# Substitutions in a nanobody directed at general stress protein 26

The target was general stress protein 26 from Alphaproteobacteria.

Target sequence: MTKDHHDDTDMTPAEVQDRIWELAKKIDICMFTTWDGERQRSRPLSARVHRDQHAIYFLVDIEGHKNGEIERYPFVSLAWVDSGGHKYAVISGKAKLSNDRGKITELWSDWDKAWWEDANDPDIRLITVTPEDGELWDSPNRAVSLAKMAFAAVTGATPDMGDNAKVDL

Starting nanobody, numbered sequentially along the chain: EVQLVESGGGLVQPGGSLRLSCAASGGTVSTFPIGWFRQAPGKEREFVAAISQILGKTAYADSVKGRFTISADNSKNTAYLQMNSLKPEDTAVYYCAKYSGSDYGDWGQGTLVTVSS

Co-folded model of the target and the binder:
């Protein structure tokens, strides 16, 4: 039979990282998964993807149940799905909840008037997710690729692509 | 890239009704928030209404609540703005747009609505 994916001819780690960031930004809304101490919980959230800051931001309401979950269990999973194109991306990272008014004001846009009157609404909170790992599925009829993202874009380090167990199976 | 095409604008008398359409291609309307904005001559663009099917939310500017209804028809890949009880101050070019959390989304070319006696 075929032994094709040992060739590693499709994408470099940097190209996979580029595709993950591109897909996350294009799709926007992700499934945001947290641990509540007992079970995983997921909900859709609008993601503000800022690759240049190595961050993904969410403006959320102060009373959201996930806020307490993140403070205790900060590792989260973000999943973007383009079912029409059979493309999927997952970013795993560390979430931090804050009341950073400067950043909230910076991220504020006309769209947010649909949910809050203005950026000064005291119920707005910021979730900042710092990406650590990413995975990409980009075709229904090809082997999928796994890629790790560099944890710190500030260092300029090339993303480390770990052992690809899916390629070997 | 999502492409958006507005239609349904025109001249209508005060108290009348009009339905705007926003047909999408290159993307699926059920998977991203869509909004309507308007811009009257000499004024800044203002938010009118938005729908997110994934988030299960709709929202309206105070100036149009109770008069305008946003909806979507997934089988036609189209969002709609039903405008009732129109007033002269509703006169504007209406744009639909795809929401993007990090910057402005994709915009249509606009459709003119004139409410005049």
């Amino acid at each position: 039979m075929t032994k094709d994916h040992h060739d590693d001819t499709d994408m470099t780690p940097a190209e996979v990282q580029d595709r993950i960031w591109e897909l996350a930004k294009k799709i926007d809304i992700c499934m945001f998964t947290t641990w509540d101490g007992e079970r995983q919980r997921s909900r859709p959230l609008s993601a503000r993807v800022h690759r240049d800051q190595h961050a993904i931001y969410f403006l959320v309401d102060i009373e959201g149940h996930k806020n307490g979950e993140i403070e205790r269990y900060p590792f989260v999973s973000l999943a973007w799905v383009d079912s029409g194109g059979h493309k999927y991306a997952v970013i795993s990272g560390k979430a931090k909840l804050s009341n950073d008014r400067g950043k909230i004001t910076e991220l504020w846009s006309d769209w947010d008037k649909a949910w809050w009157e203005d950026a000064n609404d005291p119920d707005i909170r910021l979730i900042t997710v710092t990406p650590e790992d990413g995975e990409l599925w980009d075709s229904p009829n090809r082997a999928v690729s796994l890629a790790k993202m560099a944890f710190a874009a500030v260092t300029g380090a090339t993303p480390d692509m770990g052992d690809n167990a899916k390629v070997d199976l | 890239e999502v492409q958006l095409v507005e239609s349904g604008g025109g001249l209508v008398q005060p108290g009348g009704s009009l339905r705007l359409s926003c047909a999408a291609s290159g993307g699926t309307v059920s998977t991203f928030p869509i909004g309507w904005f308007r811009q009257a001559p000499g004024k800044e663009r203002e938010f009118v209404a938005a729908i997110s099917q994934i988030l299960g939310k709709t929202a309206y500017a105070d100036s149009v609540k109770g008069r305008f209804t946003i909806s979507a028809d997934n089988s036609k890949n189209t969002a709609y703005l039903q405008m009732n009880s129109l007033k002269p101050e509703d006169t504007a070019v209406y744009y639909c747009a795809k929401y993007s959390g990090s910057d402005y989304g994709d915009w249509g070319q606009g459709t003119l609505v004139t409410v005049s006696s």

All structures and binding effects described here were computed, and none was measured.

1. The first round tested G101Y in CDR3, where the backbone of the binder's Gly101 formed a hydrogen bond with target Asp28. Predicted binding was essentially unchanged, so the starting design remained the parent sequence. The tyrosine lay against target Arg48, His50 and Leu107 and hydrogen-bonded to the Leu107 backbone, contacts that may only have compensated for the lost bond to Asp28.

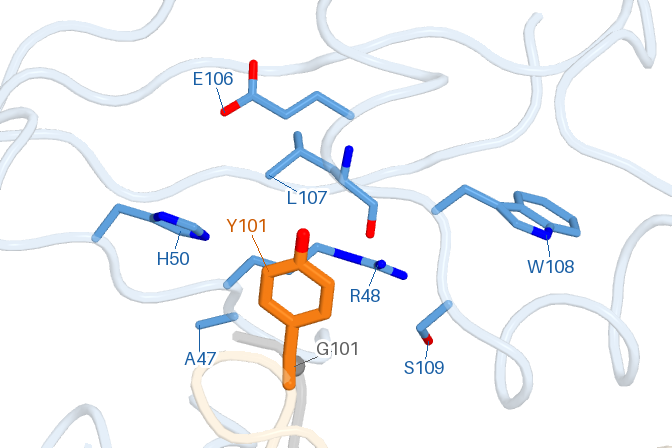
Close-up of G101Y, with the old side chain in gray, the new one in orange, and target residues including Arg48, His50 and Leu107 in blue. The close-ups each come from a single predicted structure, whose polar contacts are dashed; the discussion ignores those that don't recur across predictions.

2. The substitution I54V shortened a CDR2 side chain that rested on target Ile29 and Pro44. Computed binding stayed about level, and the parent sequence was retained. Valine reached both residues, suggesting that the extra carbon of isoleucine was dispensable, while binder Ser100 gained a hydrogen bond to the backbone of target Lys25.

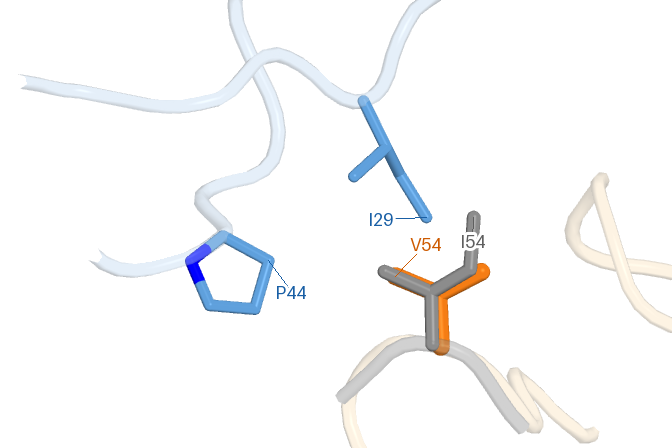
The I54V substitution beside target Ile29 and Pro44.

3. In L55V/G101Y, the tyrosine from round 1 was combined with a shortening of CDR2 Leu55, which touched target Ile29 and Pro44. The pair was predicted to impair binding and was discarded. The binder could not be placed reliably, so no contacts explained the result. Because G101Y alone had been neutral, suspicion fell on Val55 or on the combination.

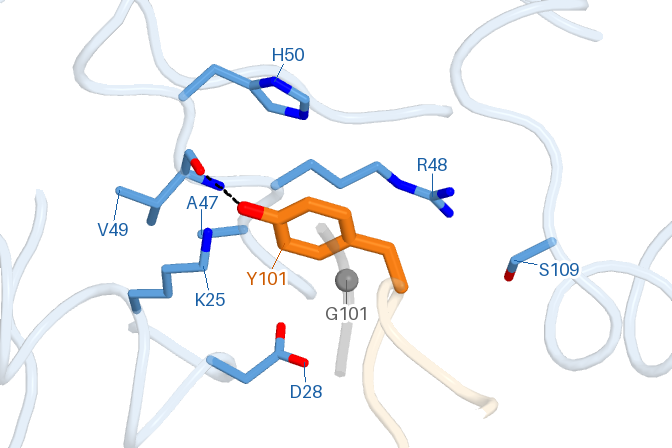
The G101Y substitution with target residues including Asp28, Arg48 and His50.

4. Gly35 in CDR1 had no stable contact with the target, and G35W gave it a bulky aromatic side chain. Predicted binding hardly moved, and glycine was kept. The indole only grazed target Trp111, against which binder Ala59 now also settled, apparently to little effect.

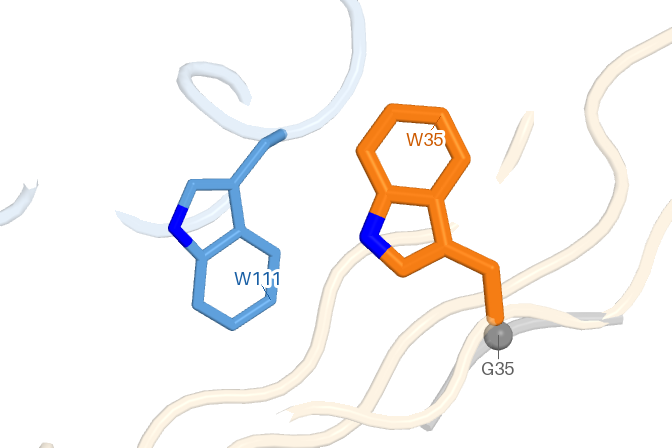
The G35W substitution near target Trp111, with the old binder superimposed on the new pose.

5. G35D placed a negative charge at the same non-contacting position. Computed binding was comparable to that of the parent sequence, which stood. Aspartate found no lasting partner, although binder Ala59 again met target Trp111. Position 35 thus seemed to tolerate very different side chains without contributing much.

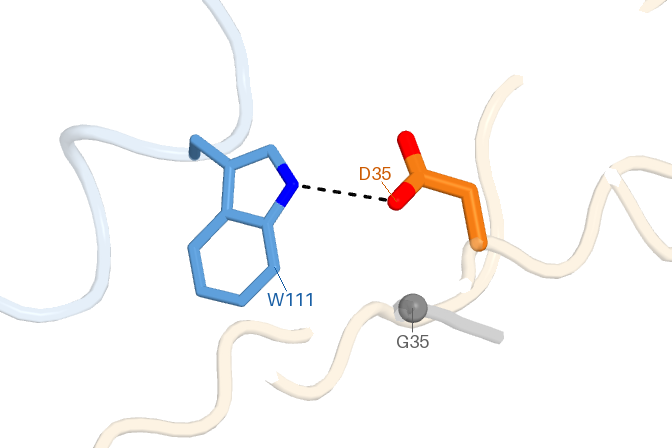
The G35D substitution shown with target Trp111.

6. The CDR2 residue Lys57 lay against target Trp115, and K57I exchanged it for a branched hydrocarbon. The change was expected neither to help nor to hurt binding and was not adopted. Isoleucine preserved the contact, which implied that lysine had engaged the ring mainly through its aliphatic stem.

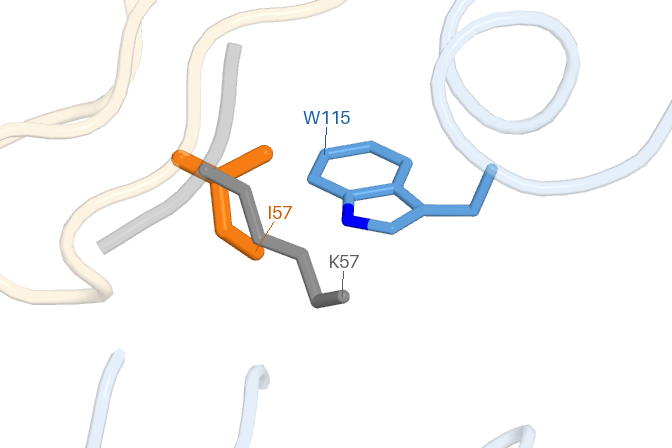
The K57I substitution next to target Trp115.

7. Round 7 introduced L55V/S102K. Binder Leu55 had contacted target Ile29 and Pro44, whereas Ser102 in CDR3 only brushed target Lys25, Val49 and His50. Computed binding went down, and both substitutions were dropped. No dependable binding geometry emerged. The parallel with round 3 pointed to Val55, though it was never tested alone, and a lysine near target Lys25 might also have been repelled.

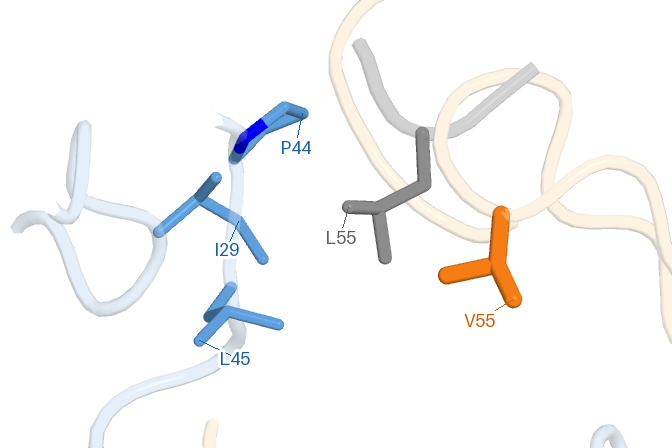
The L55V substitution with target Ile29, Pro44 and Leu45.

8. I34V/I54V trimmed two binder isoleucines: Ile34 in CDR1, which had no persistent target contact, and Ile54, which sat on target Ile29 and Pro44. Predicted binding was about the same, leaving the parent sequence in place. Val54 kept its partners, as in round 2, and Val34 made a glancing contact with target Trp111 that was probably too slight to matter.

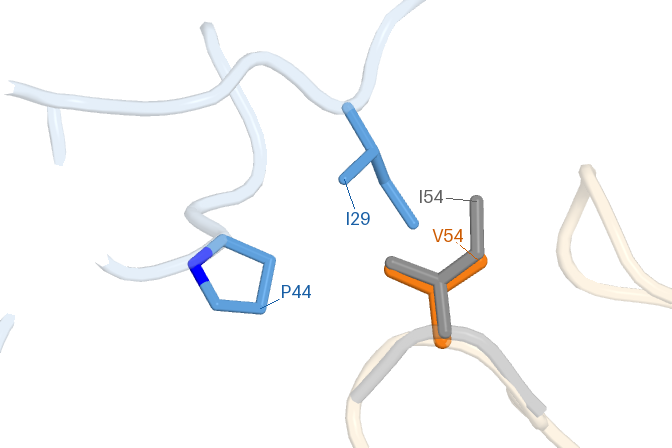
The I54V substitution of round 8, with target Ile29 and Pro44.

9. T31W/K57V altered Thr31 in CDR1, which did not consistently reach the target, and Lys57, the neighbour of target Trp115. There was no appreciable shift in computed binding, and neither was carried forward. Trp31 skimmed target Ile29 and Ser83, Val57 stayed on Trp115, and binder Leu55 lost contact with Ile29. Small gains and losses may have cancelled.

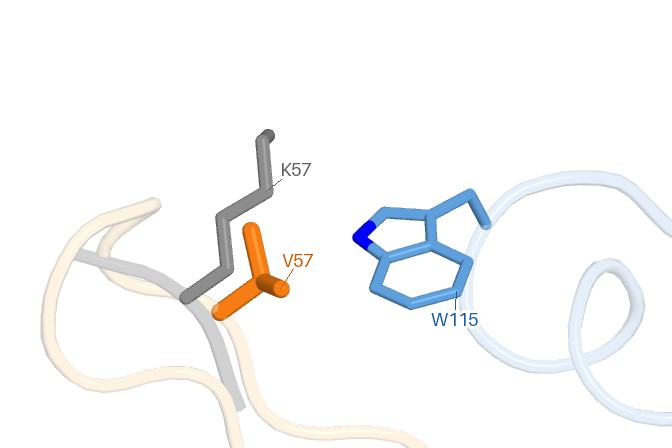
The K57V substitution alongside target Trp115.

10. K57R retained the positive charge of the binder residue lying on target Trp115 but spread it over a guanidinium group. Predicted binding was effectively unchanged, so lysine stayed. Arginine touched Trp115 just as lysine, isoleucine and valine had, suggesting that this contact depended little on charge or exact shape.

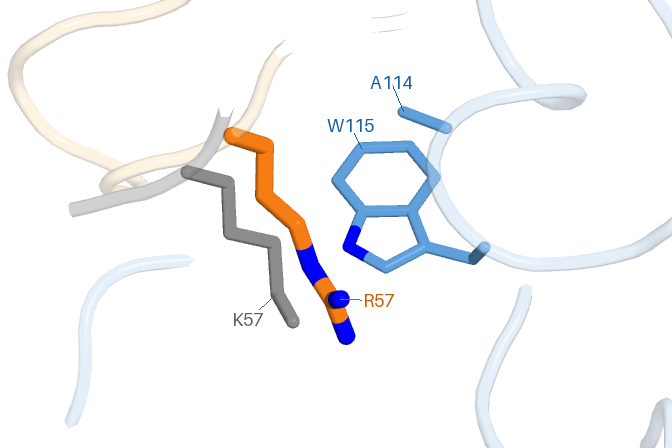
The K57R substitution with target Ala114 and Trp115.

11. In CDR3, Y99R replaced a tyrosine that leaned on target Asp28 and Trp111. Computed binding went up, and the variant became the parent sequence. Arg99 maintained the Trp111 contact while forming a salt bridge with target Asp28 and a hydrogen bond with target Ser46. Binder Lys57 and Ala59 also came against Trp111, and binder Ser102 against target Arg48. A long, positively charged side chain probably suited this acidic and aromatic site well enough to outweigh the like charge of Arg48 nearby.

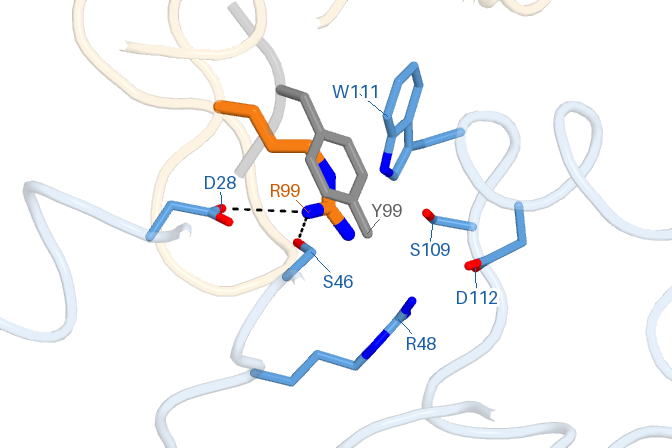
The Y99R substitution among target residues including Asp28, Ser46, Arg48 and Trp111.

12. L55F/S100N changed Leu55, which by now touched target Ile29, Pro44 and Trp115, and CDR3 Ser100, which had only marginal contact with target Lys25, Lys26 and Asp28. Predicted binding was greatly improved, and both substitutions entered the parent sequence. Phe55 kept the leucine's partners and added target Leu45, while Asn100 rested on Lys25. Target Trp111 gained contacts with binder Pro33 and Phe37 and lost those with Ser52, Lys57 and Ala59, and binder Arg99 pressed against Asp28. The larger ring plausibly covered the hydrophobic patch more fully, but the two contributions could not be separated.

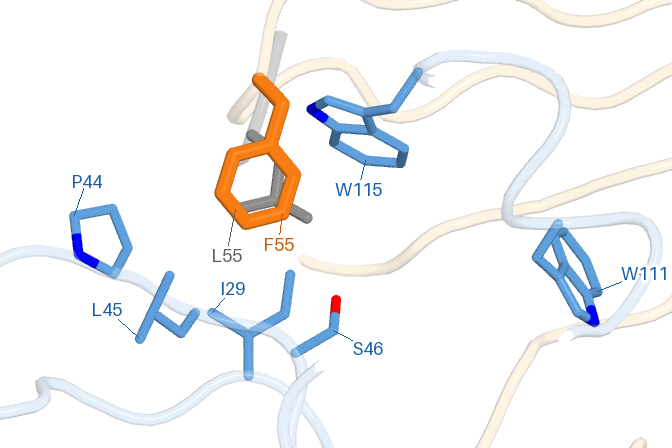
The L55F substitution with target residues including Ile29, Pro44, Leu45 and Trp115.

13. R99H/S102Q replaced binder Arg99, which formed a salt bridge with target Asp28 and touched Trp111, and binder Ser102, then lying against target Lys25. The pair was predicted to impair binding severely and was rejected. His99 hydrogen-bonded to Asp28 and still met Trp111, while Gln102 reached target His50 and Leu107, bonding to the latter's backbone. Binder Phe37 left Trp111, and a backbone hydrogen bond between binder Gly101 and target Val49 disappeared. The shorter, largely neutral histidine, a loop displaced by glutamine, or both could have been responsible.

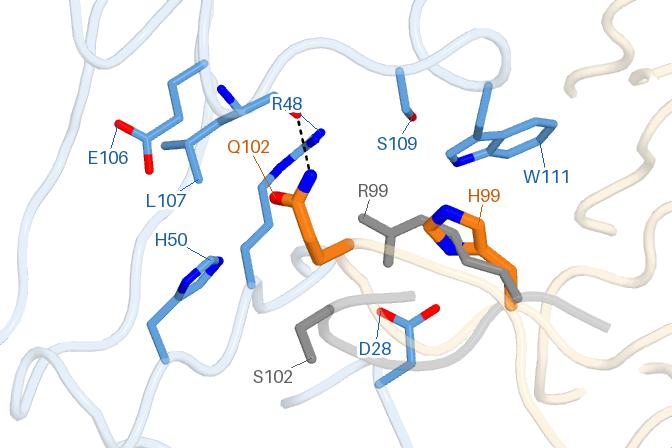
The R99H/S102Q pair with target residues including Asp28, His50, Leu107 and Trp111.

14. S102L/Y104F made two CDR3 positions more hydrophobic, where Ser102 had touched target Lys25 and Tyr104 target Trp111. Predicted binding was reduced, and the parent sequence was kept. Leu102 spread across target Lys25, Val49 and His50, but Phe104 held no stable contact. Binder Asn100 also parted from Lys25, and the backbone bond from Gly101 to Val49 was again lost. As in round 13, a larger residue at 102 may have unsettled the loop, although removal of the tyrosine hydroxyl could also have mattered.

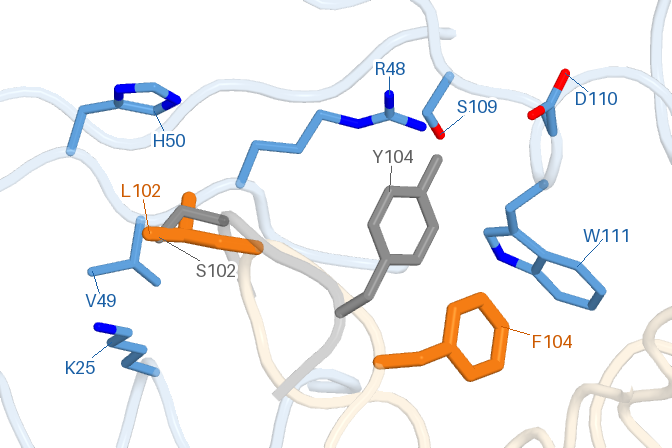
The S102L/Y104F pair with target residues including Lys25, Val49, His50 and Trp111.

15. P33I/Y104W exchanged CDR1 Pro33, which contacted target Ile29 and Trp111, and Tyr104, which also lay on Trp111. Together they were expected to help binding, and they joined the parent sequence. Ile33 kept both partners, whereas Trp104 touched Trp111 only lightly. Binder Ser52 and Ala59 returned to Trp111 and Phe55 reached target Ser46, but binder Phe37 and Arg99 left Trp111, and Arg99 lost its salt bridge while remaining against target Asp28. Isoleucine may have fitted the nonpolar surface better, but neither substitution was isolated, and these mixed changes did not clearly explain the gain.

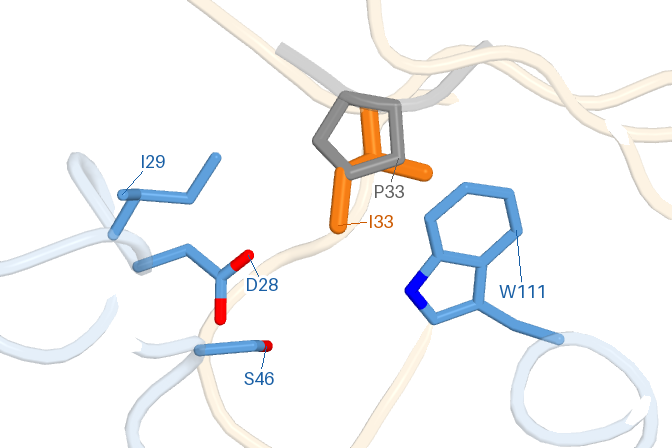
The P33I substitution with target Asp28, Ile29, Ser46 and Trp111.

16. K98A truncated a CDR3 lysine that hydrogen-bonded to the backbone of target Lys26. Computed binding fell sharply, so lysine was retained. Alanine made no sustained contact with the target, and the adjacent Arg99 came away from target Asp28. Lys98 therefore appeared to serve as an anchor that also positioned its neighbour.

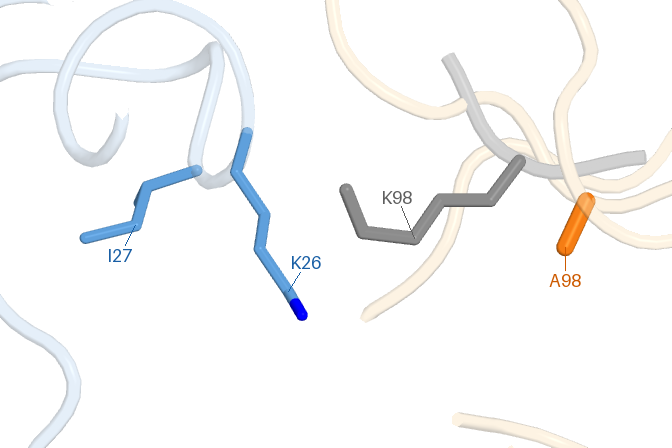
The K98A substitution beside target Lys26 and Ile27.

The best design was the parent sequence established in round 15. It carried P33I/L55F/Y99R/S100N/Y104W, its interface was modelled with confidence, and its predicted binding was far better than that of the starting nanobody.

Final sequence: EVQLVESGGGLVQPGGSLRLSCAASGGTVSTFIIGWFRQAPGKEREFVAAISQIFGKTAYADSVKGRFTISADNSKNTAYLQMNSLKPEDTAVYYCAKRNGSDWGDWGQGTLVTVSS

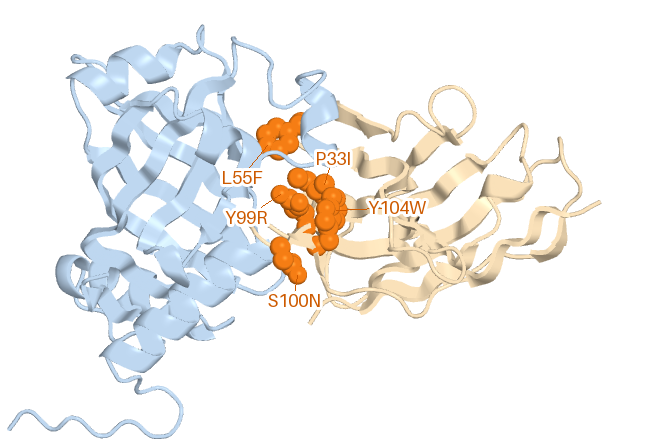
The whole final complex, with the target in pale blue, the binder in pale orange, and side chains that differ from the start as orange spheres.

Overall, the predictions favored hydrophobic coverage of target Ile29, Pro44, Leu45, Trp111 and Trp115. The preferred binder residues were phenylalanine at 55, introduced with Asn100, and isoleucine at 33, introduced with Trp104, while the small Ala50, Ser52 and Ala59 lay against Trp111. Position 54 accepted isoleucine or valine, and position 57 either basic or branched aliphatic side chains.

Along target residues 25 to 28, the predictions favored a polar CDR3, with lysine at 98 to reach the Lys26 backbone, arginine at 99 against Asp28, and Asn100 and Gly101 beside Lys25. The small Ser102 hydrogen-bonded to target His50. Binder Glu1, Asp62 and Asp103 formed modelled salt bridges with target Lys26, Lys113 and Lys25, respectively, although their importance was untested.

The clearest change to avoid was truncation of Lys98. Valine at 55, histidine at 99, phenylalanine at 104 and larger residues at 102 were also disfavored, though only as members of pairs. Added bulk at 31, 35 or 101 brought no predicted benefit, even where it created new contacts.